Side-chain changes in a minibinder against tRNA(His) guanylyltransferase

The target is tRNA(His) guanylyltransferase, possibly a single domain of it: MDADAFEAEQRVREYYHGLRVLPGAFVVIRVDGRGFSKLTEANFTKPFDERFSTLMVETAGVLMSELGARYGYTESDEISVLLEPASSLFGGSVEKLVSLSAGIASSTFTHAAGLPAHFDSRIWLGTSADDVADYFSWRQADATRCALNGWCYWTERKKGRSARQATKTLDGTTTAAKNELLYAHGINFNELPAWQRRGIGLWNETYQREGYDPIREAAVTVNRRRLRVERELPMKDAYRRMVLDLVSSPAPAPSPDGKPPSAAPSPRPAPSRPTPRSSGPSRPATAR

The starting design is a 92-residue minibinder: MRIIEVLSAELWEFNIERDGERYVRFILHFSIRVGEDTYIVAHSASVPASVSPREARRFARRFFDRSYRQTIEIARRYIVGDNYRVIDHLGR

Here is the predicted structure of the unmutated complex.
Amino acid sequence: MDADAFEAEQRVREYYHGLRVLPGAFVVIRVDGRGFSKLTEANFTKPFDERFSTLMVETAGVLMSELGARYGYTESDEISVLLEPASSLFGGSVEKLVSLSAGIASSTFTHAAGLPAHFDSRIWLGTSADDVADYFSWRQADATRCALNGWCYWTERKKGRSARQATKTLDGTTTAAKNELLYAHGINFNELPAWQRRGIGLWNETYQREGYDPIREAAVTVNRRRLRVERELPMKDAYRRMVLDLVSSPAPAPSPDGKPPSAAPSPRPAPSRPTPRSSGPSRPATAR
Amino acid sequence: MRIIEVLSAELWEFNIERDGERYVRFILHFSIRVGEDTYIVAHSASVPASVSPREARRFARRFFDRSYRQTIEIARRYIVGDNYRVIDHLGR
């Protein structure tokens, strides 16, 4: 048997290996936690737990560093990262982009949490900064919808309702009816922490600090880079504009010491509001 | 000489609304092959929903032609350089 011919036969059966993103496209990679409704119900406070969000932020930061991302966004059990516009990572290989991003997210979260966790991955493509702004606006609107649904569901579960009863009560109800349900229980949805309703944004920023020029014997301004974690994102049109500006702006200058940007320290988790421990709805059904 | 093969084009239409105005949004996917690699790209454009169906088709045709040229130009710049030939499998 000719070993070169046998190898060639096997390689042509790797049908997707040659699939690539065309250079110059805007690329967003979204990873979604597989089975995270069960994972979070078993291990975290529902509907939201700052410890869980801290693990997601840490995972997002590692993804951004490993993949070379301009902007990251996390909400619930998902993370989206926008690759730098000129990225040639893995030659645009779809197979590598998907498999390695899922692997990095899974290993990072698993290590930090001490719990087995798996993510899937998908690629989104756009050709303009406006496309990118629409993408992140879509994900933020979804985060708001899911936050309202999650708070209503767990409010019903705290009353002793079963998962089936809570789901049936909320099925087909309006946003206004859901807000009224929460208000009847002393919860004003619009006063809940912004990160629960709007998600959390991550990007590298330049900041200034004082340094010293030993030749001139004078103070100077030194530019530094850090990974910003924004828990107070704007919403709707203001958020869209923020993303548009980030995508359209030049990348921050590298650190003067030549080190790559590091993630900003995650805030220490604060005690969460008391929440029921019952099962909750999983990720919203906006998945492809 | 390098060869760019245009393998497929798919056009999607969506009705969207932005700032109280309605639009038809076109998404155009191309796939091209260079050697053993297949490259994918998505282009987009919008036209007011108020235009006639004839005007929308004319817009879509111009959008297609512009996007095709842009795709080939990207392949020239980043993949094949200036010494190339295009083989178009789209049935044009």

All structures and outcomes here are computed predictions, and no binding has been measured.

The binder lays its third strand alongside a target strand. Binder T38 and I40 make backbone hydrogen bonds along target G18, R20 and L22, while binder Y39, V41, I74 and Y78 gather around target L22 and P23. Salt bridges join binder R18 to target D134, binder R25 to target D131, and binder D37 to target R20. Each step modifies the current lead, the best design so far, and is compared with it.

Step 1 makes I79R in the binder's helix, and the modelled interface deteriorates sharply. I79 only grazes target L22 and P23, yet with arginine the binder has no reliable placement. A long, charged side chain may be hard to accommodate beside this nonpolar patch.

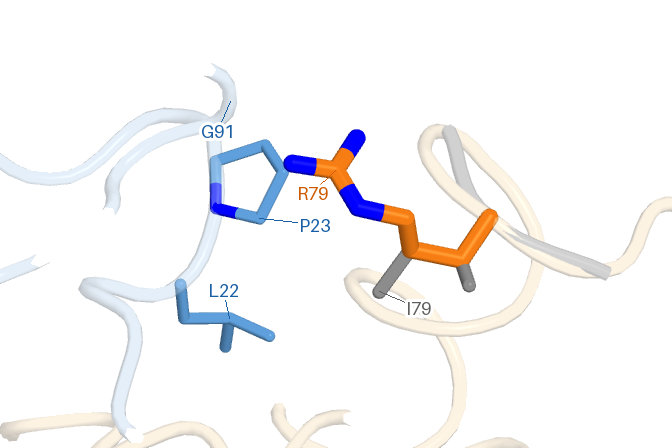
I79R on the lead's pose near target L22, P23 and G91, with the old side chain gray, the new one orange and target residues blue. These views use one predicted model apiece and draw its polar contacts as dashes; some don't hold up in repeat predictions, and the text doesn't count them.

Step 2 combines R25Q, I32F and E36D, and comes out far behind in the prediction. Neutral glutamine cannot keep the salt bridge from R25, on the second strand, to target D131. I32 and E36 only brushed target L22 and G18, respectively. The variant has no dependable pose, and although the lost charge is a plausible cause, any of the changes could be responsible.

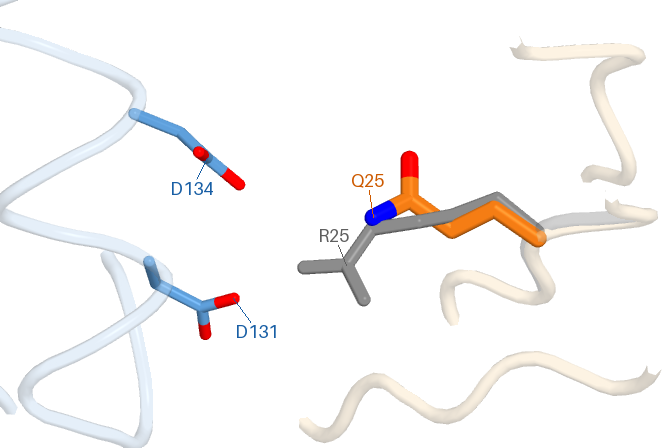
R25Q on the lead's pose, with target D131 and D134.

With D19W, E36S and Y39L in step 3, the modelled interface is much poorer, and the binder's position becomes uncertain. D19W removes a loop charge that sat near the like charge of target D237, and E36S shortens a marginal loop residue. Y39L replaces the ring that lay against target R20, L22 and P23. Leucine may cover that surface less well, but its effect cannot be separated from the others.

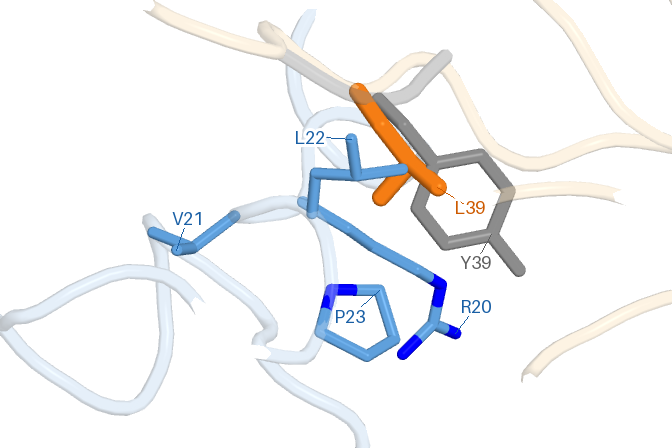
Y39L on the lead's pose, with target R20, V21, L22 and P23.

Step 4 tries R18D on the first strand and falls far behind in the prediction. Binder R18 paired with target D134 while sitting near target R240. Aspartate might suit R240, but it would repel D134. No convincing pose remains, which suggests that the salt bridge matters more than relieving the positive charges.

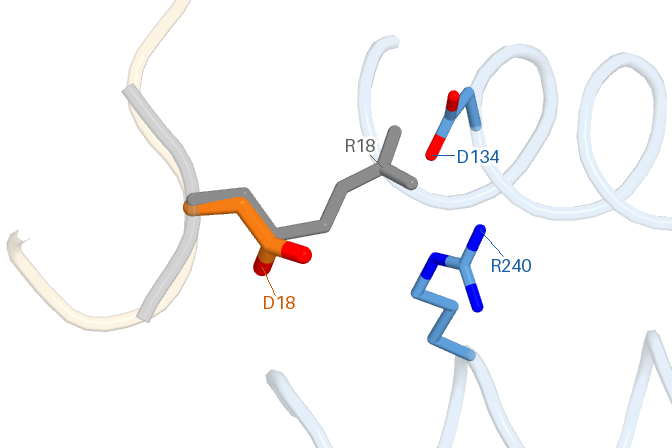
R18D on the lead's pose, with target D134 and R240.

I40V, in step 5, leaves the modelled interface about level, and the lead stands. Valine keeps the backbone hydrogen bonds to target R20 and L22 but loses the packing against target L125, and the pose shifts. Both side chains are branched and suit a strand, so the backbone pairing may be what counts most here.

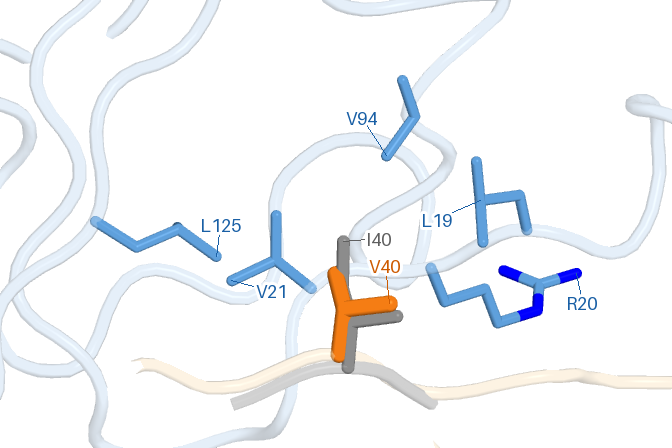
I40V among target L19, R20, V21, V94 and L125.

Step 6 brings Y39R, and the modelled interface worsens greatly, with no settled pose. Tyrosine offered a flat ring to target R20, L22 and P23. Arginine gives up that ring and would put a positive charge next to R20, and either could explain the loss.

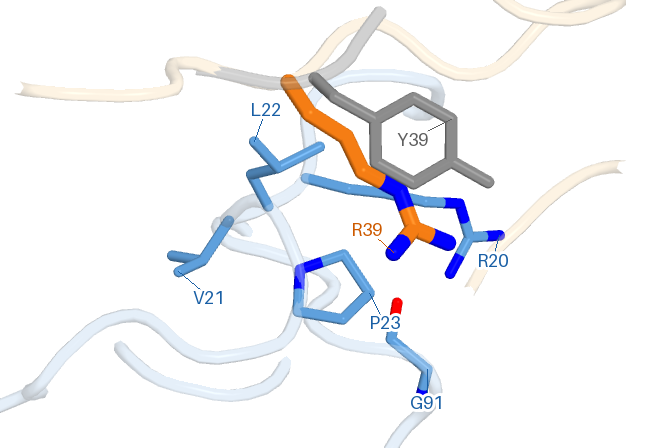
Y39R on the lead's pose, with target R20 through P23 and G91.

E36T, Y39W and I79V together, in step 7, come out behind in the prediction. Binder E36 and I79 had only glancing contacts, while Y39 lay against target R20, L22 and P23. Tryptophan is aromatic but bulkier, and may not fit the same space. With several changes and no trustworthy pose, the cause stays open.

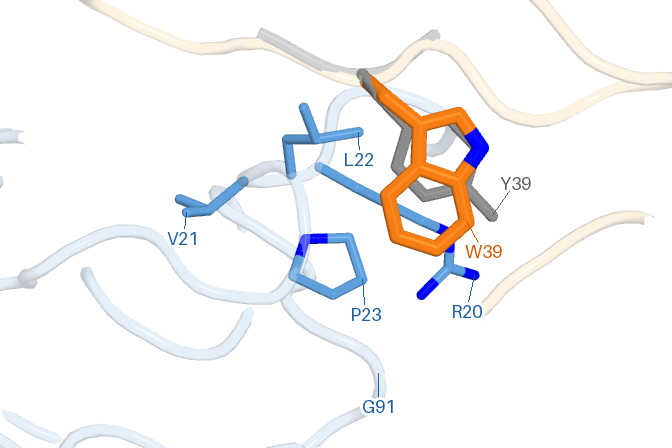
Y39W on the lead's pose, with target R20 through P23 and G91.

Step 8 makes Y78N in the helix, and the modelled interface improves greatly. Tyrosine simply rested against target P23. Asparagine keeps that contact and adds a hydrogen bond to the P23 backbone, whose carbonyl can accept one from an amide. A compact polar side chain seems to suit this loop. The variant becomes the current lead.

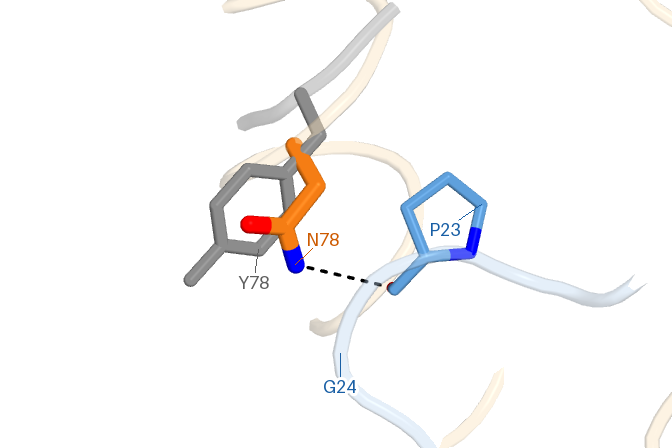
Y78N beside target P23 and G24.

In step 9, A42K on the third strand puts the design behind in the prediction. Lysine touches target L125 as alanine did, but the pose shifts. Its length and charge may be awkward against a leucine, and it finds no new partner. Alanine stays.

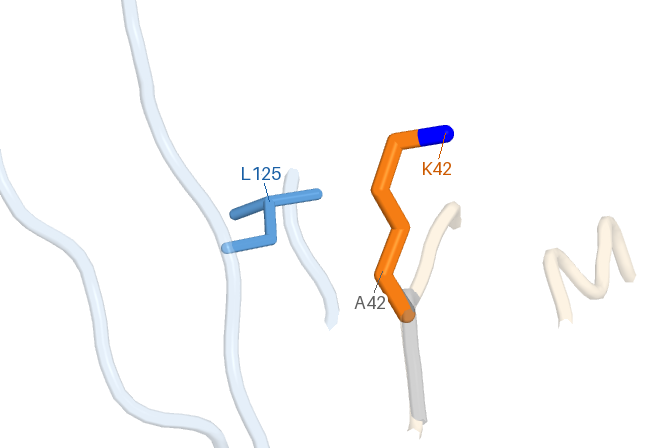
A42K beside target L125, with the old binder laid onto the new pose.

Step 10 tries I74S in the helix, and the prediction is essentially unchanged. Serine keeps the contact with target L22 and gains a hydrogen bond to the backbone of target P23, while binder N78 loses its bond to that backbone. One bond apparently substitutes for the other. The change is set aside.

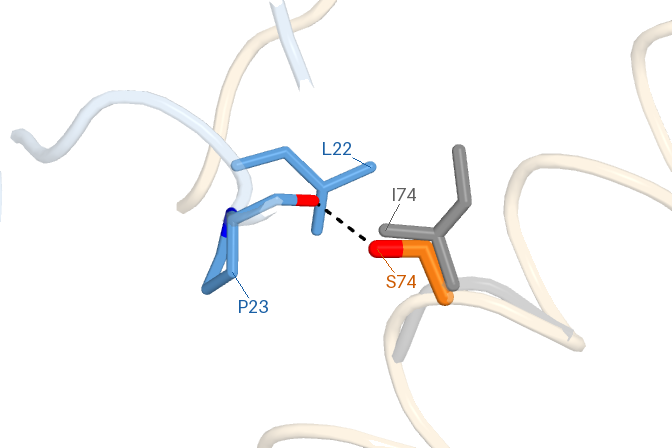
I74S beside target L22 and P23, with the old binder laid onto the new pose.

Q70M, in step 11, also finishes about even in the prediction. Glutamine in this helix position hardly reached target T127, whereas the less polar methionine packs against it, and binder I74 picks up target G24. The added contact brings no clear benefit, so the lead stands.

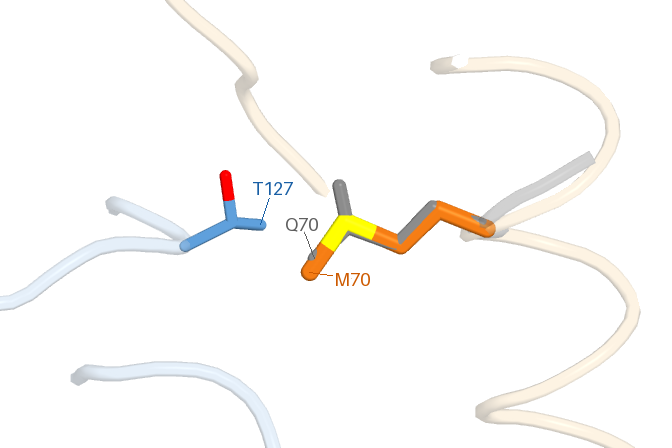
Q70M beside target T127.

Step 12 introduces E36L, and the modelled interface deteriorates badly. Both side chains merely skim target G18 from a binder loop, though farther off binder N78 loses its hydrogen bond to target P23. The local contacts do not explain so large a drop. Leucine may be a poor match for a loop with little to bury it against.

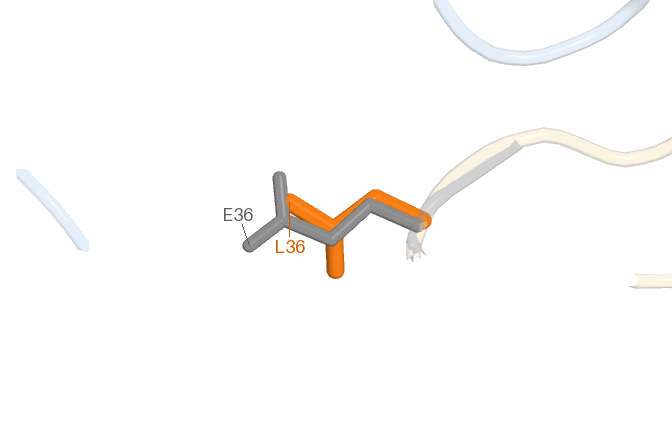
E36L, with no target residue near enough to be drawn.

With H43Y on the third strand, step 13 comes out ahead in the prediction. Tyrosine lies against target T127 as histidine did, and its larger ring may cover that residue better. Binder N78 loses its hydrogen bond to target P23 here too, so that bond is evidently not essential and is unlikely to explain steps 8 and 12 by itself. The current lead now carries Y78N and H43Y.

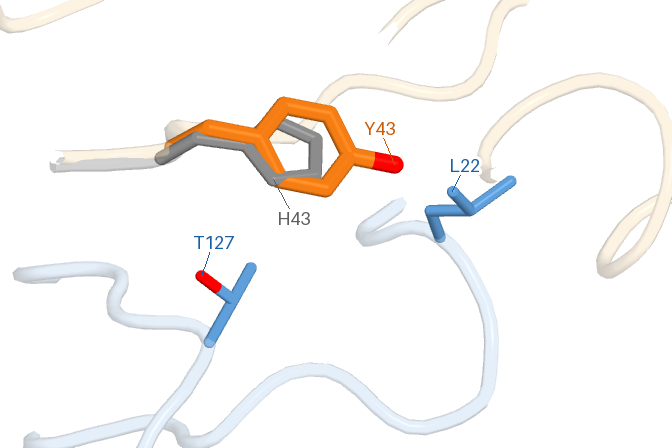
H43Y near target L22 and T127.

Step 14 makes V41K, and the modelled interface suffers heavily. Valine sat on the third strand against target L22, and with lysine the binder cannot be placed reliably. The likely trouble is a charge forced into a nonpolar contact.

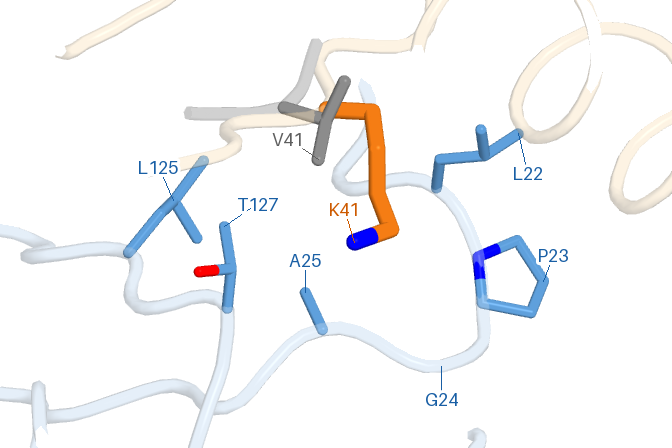
V41K with target L22, P23, G24, A25, L125 and T127.

Step 15 combines L7T, F63L and I74S, and the modelled interface improves. Binder positions 7, on the first strand, and 63, in the helix, have no lasting target contact before or after. I74 packed against target L22 and P23, while serine keeps L22 and hydrogen bonds to the P23 backbone. Binder T71 also comes to rest on L22. Serine may help more now that N78 no longer supplies that bond, but it was neutral alone in step 10, and no single change can be credited. All three enter the current lead.

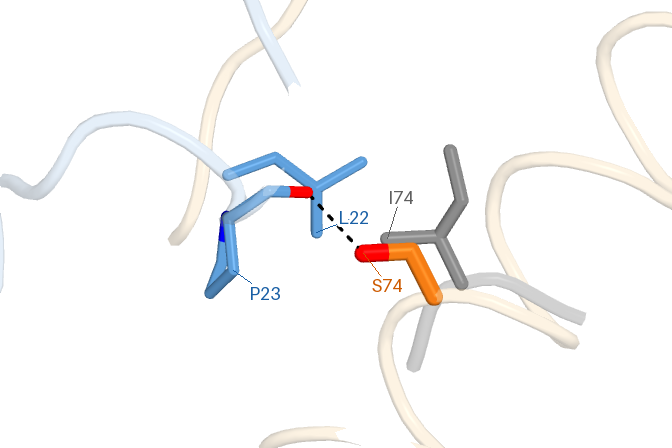
I74S beside target L22 and P23.

T38V, A42E and I79T, in step 16, land far behind in the prediction, without a credible pose. Binder T38 paired its backbone with target G18 and R20 and touched target L19. Valine could keep that pairing but lacks the hydroxyl. A42E brings a charge to target L125, and I79T makes the contact with target P23 smaller and more polar. The charge recalls step 9, though the blame cannot be assigned.

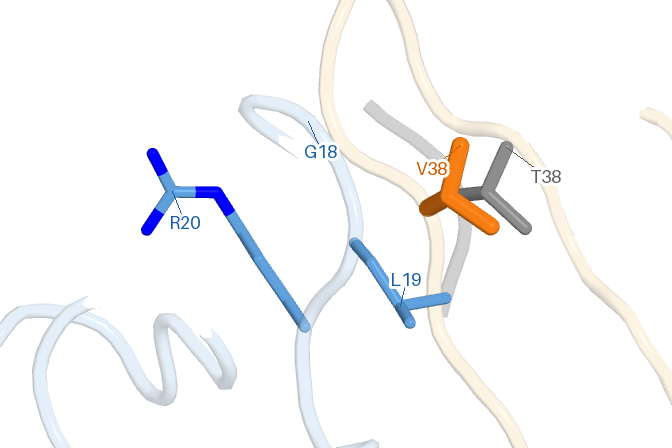
T38V on the lead's pose, with target G18, L19 and R20.

The best design is the one from step 15, carrying L7T, H43Y, F63L, I74S and Y78N. Its predicted interface is confident and far ahead of the starting design's: MRIIEVTSAELWEFNIERDGERYVRFILHFSIRVGEDTYIVAYSASVPASVSPREARRFARRLFDRSYRQTIESARRNIVGDNYRVIDHLGR

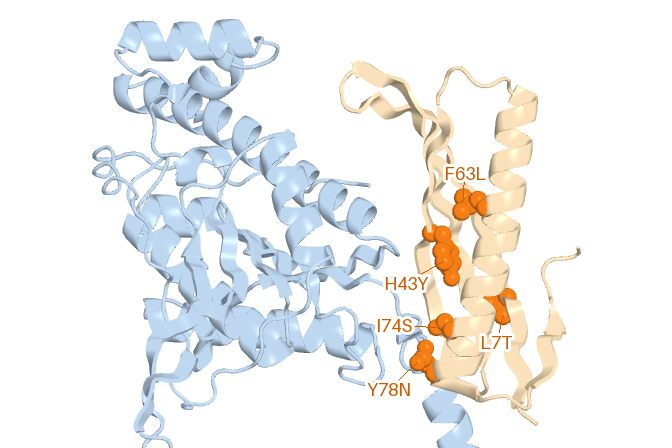
The final complex, with the target pale blue, the binder pale orange and side chains that differ from the start as orange spheres.

The predictions favor a binder that pairs its strand with target G18 through L22, using the backbones of binder positions 38 and 40, where position 40 accepts isoleucine or valine. Along that strand they favor tyrosine at 39 against target R20, L22 and P23, valine at 41 against L22, alanine at 42 against L125, and tyrosine at 43 against T127. In the binder's helix, asparagine at 78 beside target P23 gives the largest predicted gain, and serine at 74 can supply a hydrogen bond to the P23 backbone.

Around this core, the favored design keeps binder R18 and R25 near the target's acidic residues, both finally pairing with D134, along with binder S44 bonded to target D131 and binder D37 paired with target R20. The predictions argue against positive charges at binder positions 39, 41, 42 and 79, against aspartate at 18, and against leucine in place of E36.